The target is a GIY-YIG nuclease family protein from Alphaproteobacteria: MGTIVTWPGASGTSYRTELFPIGTQFNAVSGVYILCASTSPDRWTALYVGETQSLYDRLNANPGAHDGIVCASGCGATHIAVMRADGDALRLLVETDLRHSLNPPCNKQSVPAKTIADILG

The starting design is a helical minibinder of 75 residues: QRAEDERLIDELADEIVDFFIINEIFDEDEVEAYGPETVFGRIAVFFRDNGAEEGREFARRVLREELERRRAAAR

A model of the two together, with the target as the first chain:
Amino acid sequence: MGTIVTWPGASGTSYRTELFPIGTQFNAVSGVYILCASTSPDRWTALYVGETQSLYDRLNANPGAHDGIVCASGCGATHIAVMRADGDALRLLVETDLRHSLNPPCNKQSVPAKTIADILG
Amino acid sequence: QRAEDERLIDELADEIVDFFIINEIFDEDEVEAYGPETVFGRIAVFFRDNGAEEGREFARRVLREELERRRAAAR
Repeated sequence: MGTIVTWPGASGTSYRTELFPIGTQFNAVSGVYILCASTSPDRWTALYVGETQSLYDRLNANPGAHDGIVCASGCGATHIAVMRADGDALRLLVETDLRHSLNPPCNKQSVPAKTIADILG
Repeated sequence: QRAEDERLIDELADEIVDFFIINEIFDEDEVEAYGPETVFGRIAVFFRDNGAEEGREFARRVLREELERRRAAAR
């Protein structure tokens, strides 16, 4: 297994992610991902938090089509931290929790209120 | 509204427990990383100690409690 980076959520939950260089080829599995850059040897700054039903489709097949990924690259992202999560509601909960805690510069819009994750907030 | 909340709670409870199964949450260190007082941490401890079936029921209870707590705090 690779390098593990832990990210705090606004709920107080800490999420364990595996860190990969940009360009790493992912399987077509569902997950939450964080585009990030190092601020020091053990410090990582989140630039964009997203979720997808397929890491491969989002991060390998067509990353240039996604404004958040393009923004994070322009801000100096070098790595992607990933956490596998197969549930649609779970991915939205985790993404929302992380966005609220980390306030990444490239997450420009609030996620629409459609799930229990939005209620939990 | 309330029926939709219950359906989403059921879905999320199952997904959280499935997440723990997929990520093989067994070690004390991994469980503690979620935070002992958080929704995830409480469910992780219970899942580790009691298994998936009972973990799902407990997860539903924890999620209902958290939803009510947040609604009460918003008043």

The site has three parts. A target helix presents Ala89, Leu90 and Leu93, with Met83 nearby. A strand runs from Gly12 to Arg16, and the C-terminal tail carries the hydrophobic Ile116, Ile119 and Leu120. All structures and outcomes described here are computed predictions, untested by experiment. Each design alters the binder and is compared with the best one so far, called the working design.

The first replacement is Phe40Met, in binder helix 3, where the phenyl ring rests against target Thr13, Leu90 and Leu93. The variant is predicted to bind much less tightly than the starting design. It finds no reliable position on the target, so its contacts cannot be read. In these surroundings, a flexible methionine may be a poor substitute for a broad ring that spans strand and helix.

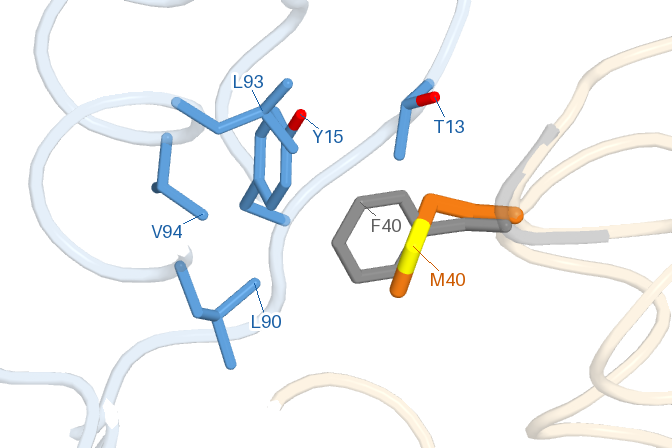
Phe40Met laid onto the starting pose near target Thr13, Leu90 and Leu93, with the old side chain gray, the new one orange and target residues blue. The close-ups each come from a single predicted structure, whose polar contacts are dashed; the text goes by what most predictions agree on, which may be fewer bonds.

Ala33Asp changes a helix 2 residue whose backbone hydrogen bonds to target Ser14. According to the prediction, the binder becomes better at holding the target, and this is now the working design. Asp33 lies against target Arg16 and forms a salt bridge with it, which plausibly explains the gain. Binder Glu30 also settles against Arg16, binder Asn23 hydrogen bonds to the backbone of target Arg84, and binder Leu67 reaches target Ile116.

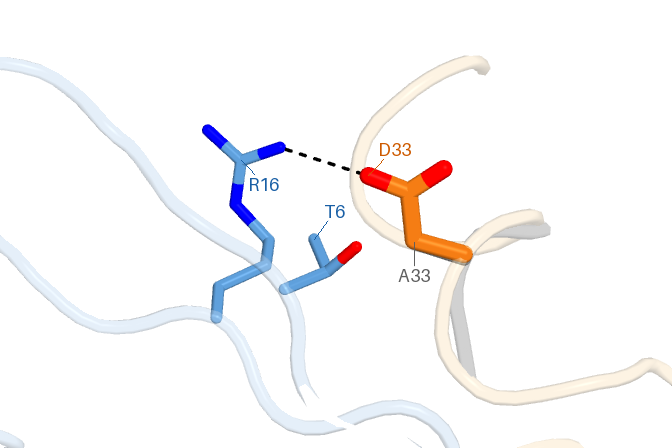
Ala33Asp with target Thr6 and Arg16.

Glu30Asp and Arg42Met come together. Glu30, in helix 2, both packs and pairs its charge with target Arg16, while Arg42, in helix 3, has no lasting target contact. The predicted verdict is a large loss of binding. The shorter Asp30 keeps the salt bridge but loses the packing, and binder Tyr34 leaves target Thr13. Met42 stays clear of the target, though it could disturb the binder's own fold, so either replacement may be responsible.

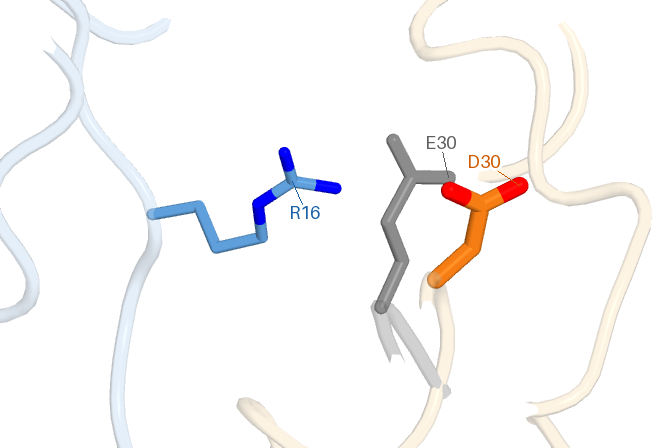
Glu30Asp with target Arg16.

The next design combines Leu8Gln, Phe19Val, Thr38Ser and Arg70His. In helix 1, Leu8 touches target Ile116, and Phe19 covers target Met83, Ala85 and Leu90. The loop residue Thr38 meets target Gly12 and Thr13, while Arg70, in helix 4, hydrogen bonds to the target backbone from Ile119 to Gly121. This variant is expected to bind far less tightly than the working design. No dependable complex emerges. Each replacement removes nonpolar surface or reach from a contact, and their shares of the loss cannot be separated.

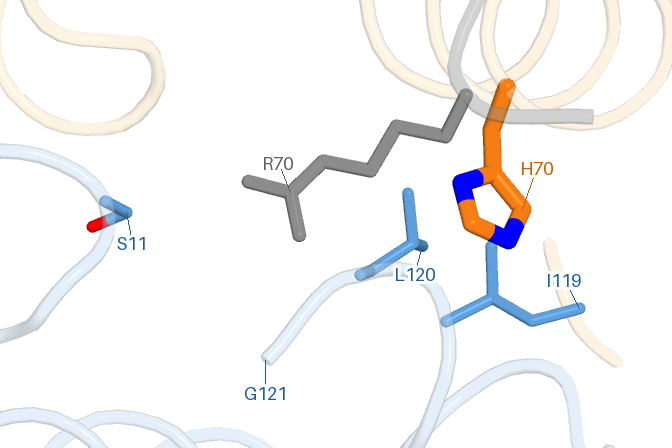
Arg70His laid onto the working design's pose, with target Ser11, Ile119, Leu120 and Gly121.

Phe40Glu exchanges the ring that now contacts target Thr13, Tyr15, Leu90 and Leu93. The prediction makes the binder much worse at holding the target, with no settled binding arrangement. A likely reason is that a carboxylate buried beside two leucines gives up its water without gaining a countercharge.

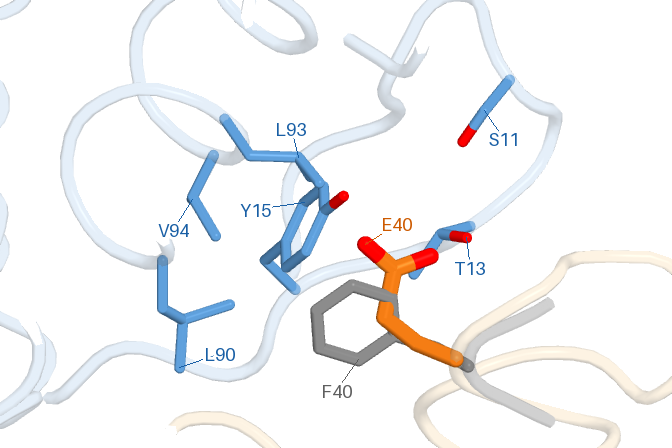
Phe40Glu laid onto the working design's pose, near target Thr13, Tyr15, Leu90 and Leu93.

Val31Ala trims a helix 2 residue that has no regular contact with the target. Predicted binding holds steady, and the working design is unchanged. Ala31 also stays away from the target. Binder Asn23 loses its hydrogen bond to target Arg84 and binder Asp33 its packing against target Arg16, apparently at little cost.

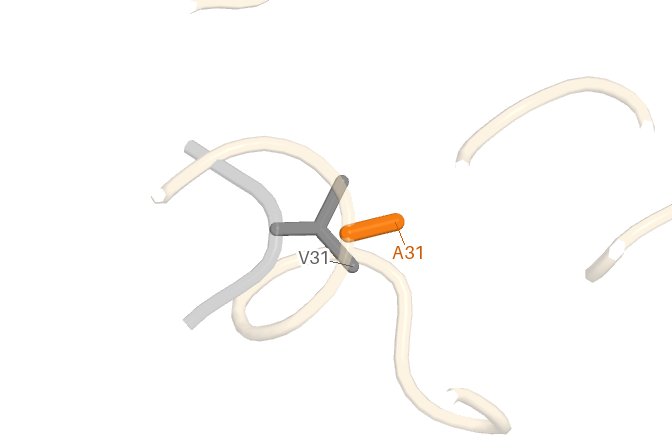
Val31Ala, with no target residue close enough to be drawn.

Glu30Gln keeps the length of the side chain paired with target Arg16 but removes its charge. The variant is predicted to bind less tightly than the working design. Gln30 makes no persistent target contact, and binder Arg70 loses its hold on target Ile119. The negative charge appears to be what keeps this side chain engaged with the arginine.

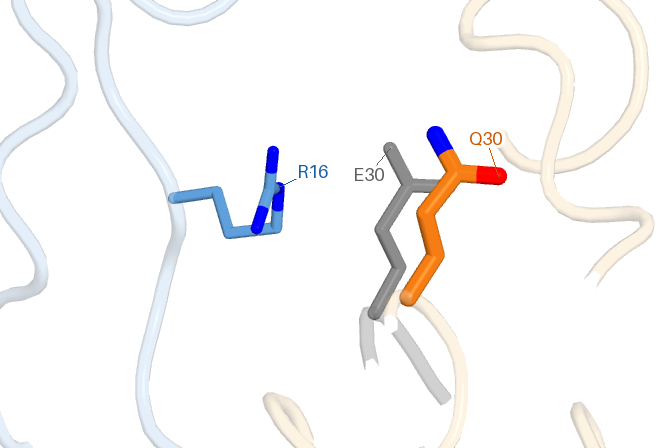
Glu30Gln with target Arg16.

Glu30Leu and Arg70Gln alter both the partner of target Arg16 and the residue that hydrogen bonds to the last three residues of the target tail. According to the prediction, the pair leaves the binder far worse at holding the target. Leu30 still lies against Arg16 but cannot form a salt bridge. Gln70 engages target Ile116 and Ala117 instead of the tail's end, and binder Leu8 moves from target Ile116 to Leu120. Both the missing charge pair and the shifted tail could contribute.

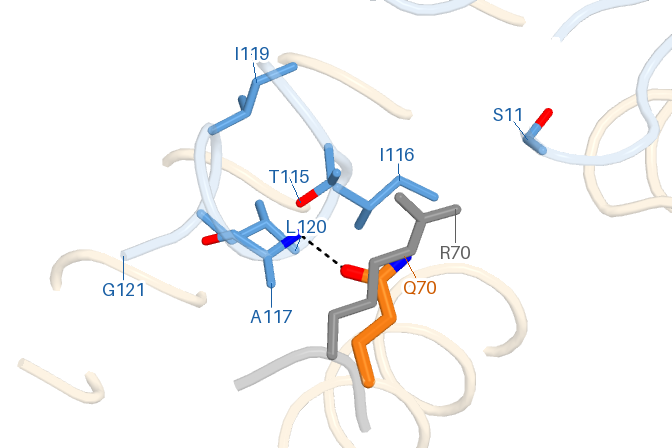
Arg70Gln with target Ser11 and the tail residues Thr115 to Ala117 and Ile119 to Gly121.

Asp33Glu lengthens the other acid paired with target Arg16 by one methylene group. The computed verdict is that binding worsens. Glu33 keeps both packing and salt bridge, but binder Glu30 loses both. The longer side chain seems to displace its neighbor, so that one ion pair remains where there were two.

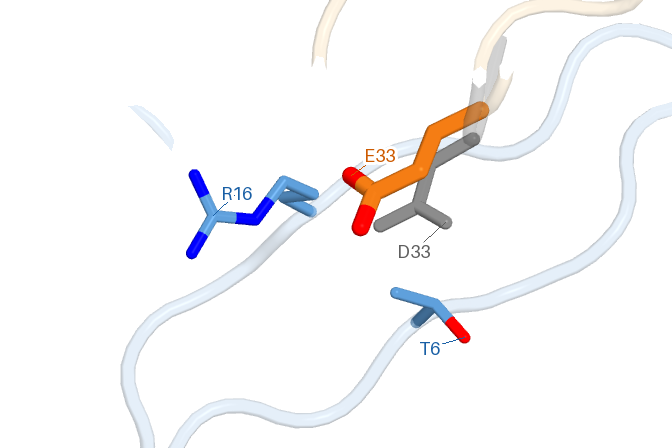
Asp33Glu with target Thr6 and Arg16.

Leu12Ile swaps isomers in helix 1, at a residue lying across target Ala89, Leu90 and Leu93. The variant is expected to bind less tightly than the working design. Of those three partners, Ile12 keeps only Leu93. Binder Ile16 picks up target Leu90, while binder Glu66 loses target Leu120. Since the two isomers are equally large and similarly hydrophobic, the loss probably reflects how the new shape fits these particular neighbors.

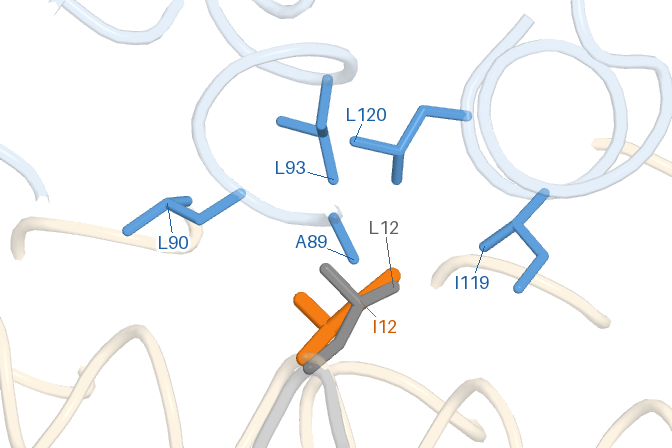
Leu12Ile with target Ala89, Leu90, Leu93, Ile119 and Leu120.

Ile16Trp enlarges a helix 1 residue that only grazes target Leu90, and Glu30Val accompanies it at the salt bridge to target Arg16. In the prediction, the binder becomes much worse at holding the target and has no convincing placement on it. The indole may be too bulky for the space, but the loss of the acid at position 30 is also a plausible cause.

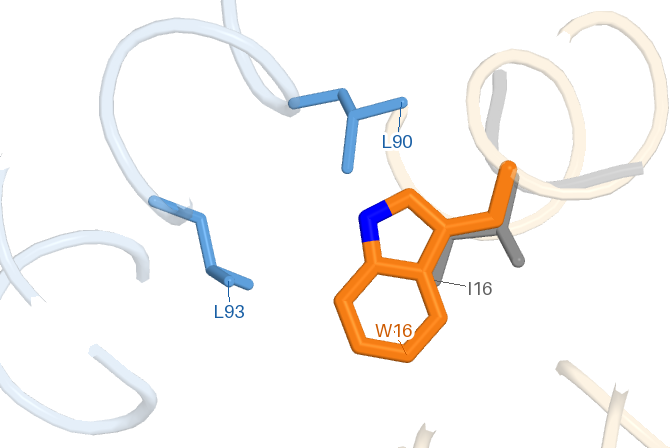
Ile16Trp laid onto the working design's pose, with target Leu90 and Leu93.

Glu11Lys is next combined with Phe40Met. Glu11, in helix 1, touches target Ala89, and Phe40 sits among target Thr13, Tyr15, Leu90 and Leu93. Predicted binding improves, and both replacements enter the working design. Lys11 forms a salt bridge with target Asp88, Met40 retains Thr13 and Leu90, and binder Asp33 gains a backbone hydrogen bond with target Ser14. The new ion pair may help, although it is not tested alone. Methionine at position 40, so costly in the starting design, is evidently acceptable alongside Lys11 and Asp33.

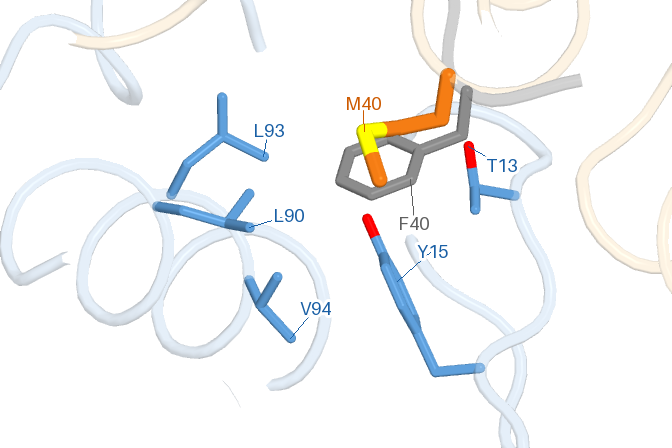
Phe40Met with target Thr13, Tyr15, Leu90, Leu93 and Val94.

Leu12Val, Phe26Glu, Val31Ala and Asp33Gly are made together. Leu12 contacts target Ala89, Leu90, Leu93 and Ile116, and Asp33 holds target Ser14 and Arg16. Neither the loop residue Phe26 nor Val31 keeps a target contact. The variant is predicted to bind far more tightly, and it becomes the working design with all four replacements.

Val12 now touches target Leu93 and Ile119, while Glu26 and Ala31 stay off the interface. Gly33 gives up the salt bridge and just brushes target Ser14, whose backbone hydrogen bonds to that of binder Tyr34 instead. Smaller side chains may let the strand and tail settle differently, but the contacts do not explain so large a gain, and no single replacement can be credited.

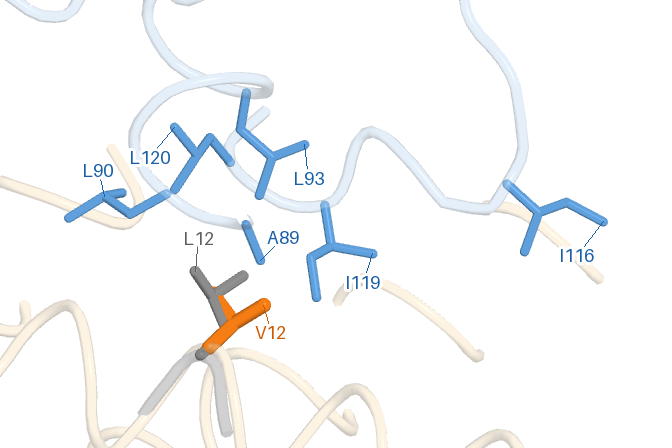
Leu12Val with target Ala89, Leu90, Leu93, Ile116, Ile119 and Leu120.

Gly33Asp returns an acid to the position skimming target Ser14, while Val39Ile enlarges a helix 3 residue resting on target Leu120. According to the prediction, the binder is now worse at holding the target. Asp33 regains its salt bridge to target Arg16, but Ile39 makes only glancing contact with target Ile119 and Leu120. Poorer tail packing may outweigh the ion pair, or aspartate may no longer suit this arrangement.

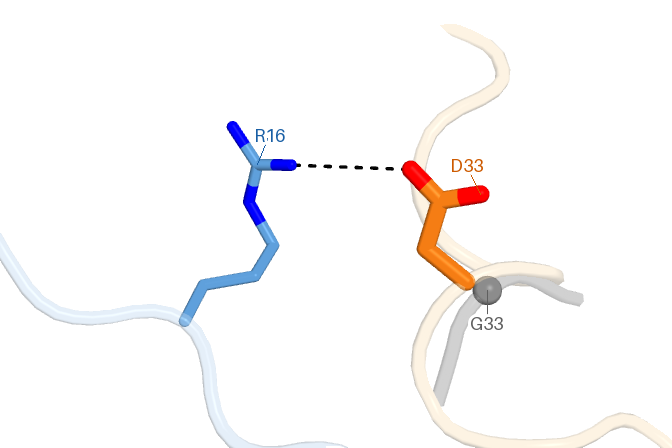
Gly33Asp with target Arg16.

Another design joins Glu15Leu, Asn23Ile, Tyr34Phe and Leu67Glu. Glu15, in helix 1, hydrogen bonds to the backbone of target Ala89 and Leu90. Asn23, in a loop, bonds to the backbone of target Arg84, and Tyr34 to that of target Ser14. Leu67, in helix 4, lies on target Ile116 and Ile119. The computed verdict is a severe loss of binding, without a trustworthy complex. Removing two polar side chains that meet the target backbone, and putting a charge against two isoleucines, could each do harm.

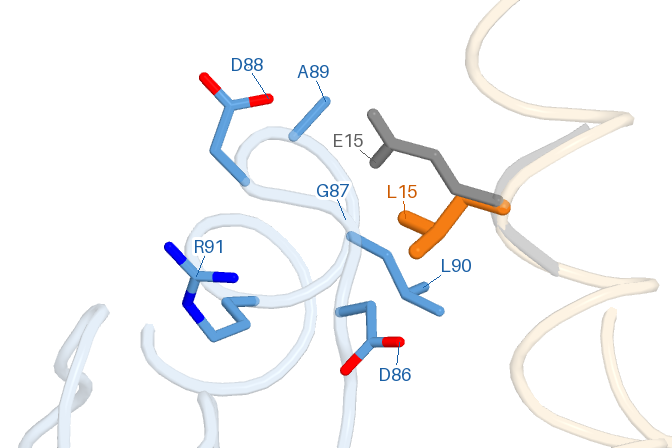
Glu15Leu laid onto the working design's pose, with target Asp86 through Arg91.

Lys11Glu reverses the charge paired with target Asp88, and Glu15Asp shortens the acid bonded to the backbone of target Ala89 and Leu90. This variant is expected to bind about as tightly as the working design, which stays in place. Glu11 touches target Ala89 but loses the salt bridge. Asp15 preserves both backbone hydrogen bonds and packs against target Leu90, as binder Met40 now does too. Either the Lys11 ion pair matters little here or these adjustments offset its loss.

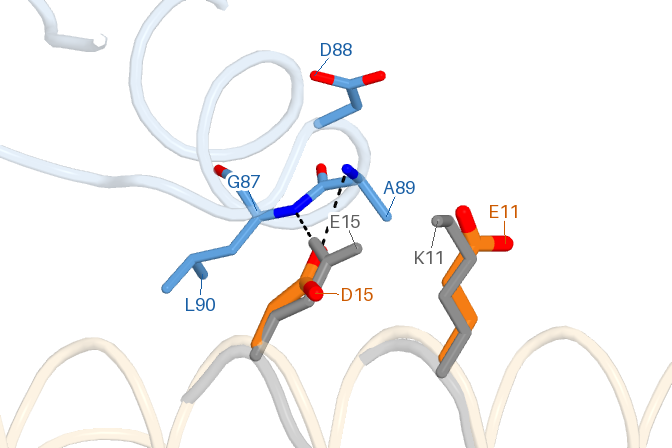
Glu15Asp and Lys11Glu with target Gly87, Asp88, Ala89 and Leu90.

Leu8Met and Phe19Tyr are conservative replacements in helix 1. Leu8 now rests on target Ala117 and Ile119, and Phe19 on target Met83, Ala85 and Leu90. The prediction makes the binder worse at holding the target. Met8 shifts to target Ile119 and Leu120, while Tyr19 keeps the same partners. A hydroxyl on a nonpolar patch or a more flexible contact with the tail might be the cost, but the contacts do not settle which.

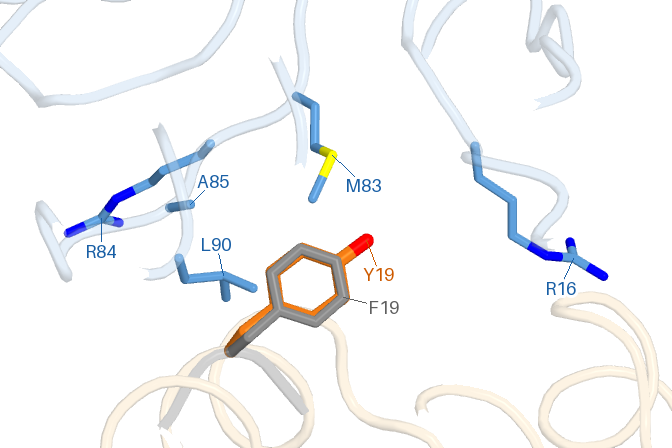
Phe19Tyr with target Arg16, Met83, Arg84, Ala85 and Leu90.

Glu15Leu and Phe19Tyr, at the backbone hydrogen bonds and the Met83 patch of the target, are combined with Glu66Arg and Arg71Gln. These two helix 4 residues touch target Ile119 and Ile116, respectively. Predicted binding worsens sharply, and the binder cannot be placed with confidence. Both designs containing Leu15 end this way, which suggests that its inability to hydrogen bond matters, though each carries other replacements.

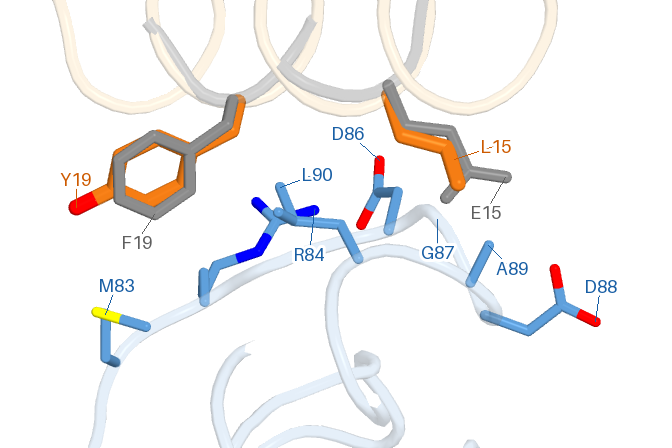
Glu15Leu and Phe19Tyr laid onto the working design's pose, with target Met83, Arg84 and Asp86 through Leu90.

Glu15Gln removes only the charge from the residue that bonds to the backbone of target Ala89 and Leu90 and lies near the like-charged target Asp88. The variant is predicted to bind less tightly than the working design. Gln15 keeps both backbone hydrogen bonds and even adds one to Asp88. Ala89 and Leu90 lie in the first turn of a helix, where backbone NH groups are exposed and the local field is positive. A carboxylate probably caps that turn better than a neutral amide, despite the neighboring acid.

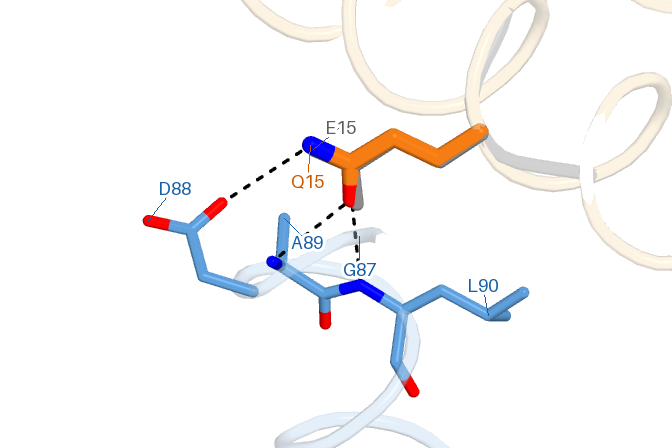
Glu15Gln with target Gly87, Asp88, Ala89 and Leu90.

The best design overall carries Glu11Lys, Leu12Val, Phe26Glu, Val31Ala, Ala33Gly and Phe40Met. It is predicted to bind far better than the starting design, through a confidently modelled interface. Its sequence is: QRAEDERLIDKVADEIVDFFIINEIEDEDEAEGYGPETVMGRIAVFFRDNGAEEGREFARRVLREELERRRAAAR

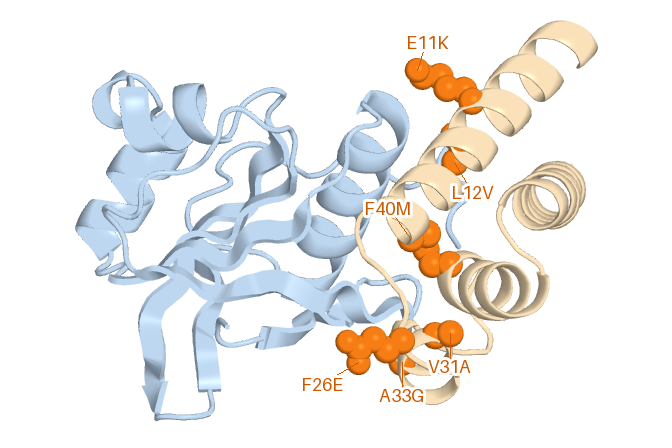
The whole final complex, with the target pale blue, the binder pale orange and the side chains that differ from the start shown as orange spheres.

The predictions favor two acids on the binder, each supported by a single replacement with glutamine. One, at position 15, caps the target helix at Ala89 and Leu90, where glutamate serves and aspartate appears tolerated. The other is Glu30, paired with target Arg16. Binder Asn23 and Tyr34 add hydrogen bonds to the target backbone, and the salt bridge from Lys11 to target Asp88 seems optional.

Around these polar anchors, the predictions favor closely fitted nonpolar side chains. Binder Phe19 covers target Met83, Ala85 and Leu90, and Val12 links target Leu93 to the tail. Binder Leu8, Val39, Met40, Leu63 and Leu67 cradle the tail's hydrophobic residues, while Arg70 hydrogen bonds to its backbone. The choices at positions 12, 33 and 40 appear to depend on the rest of the sequence, with valine, glycine and methionine favored in the final combination. The changes to avoid are neutralizing position 15 or 30, burying an acid at position 40, and lengthening the acid at position 33 so that it displaces Glu30 from target Arg16.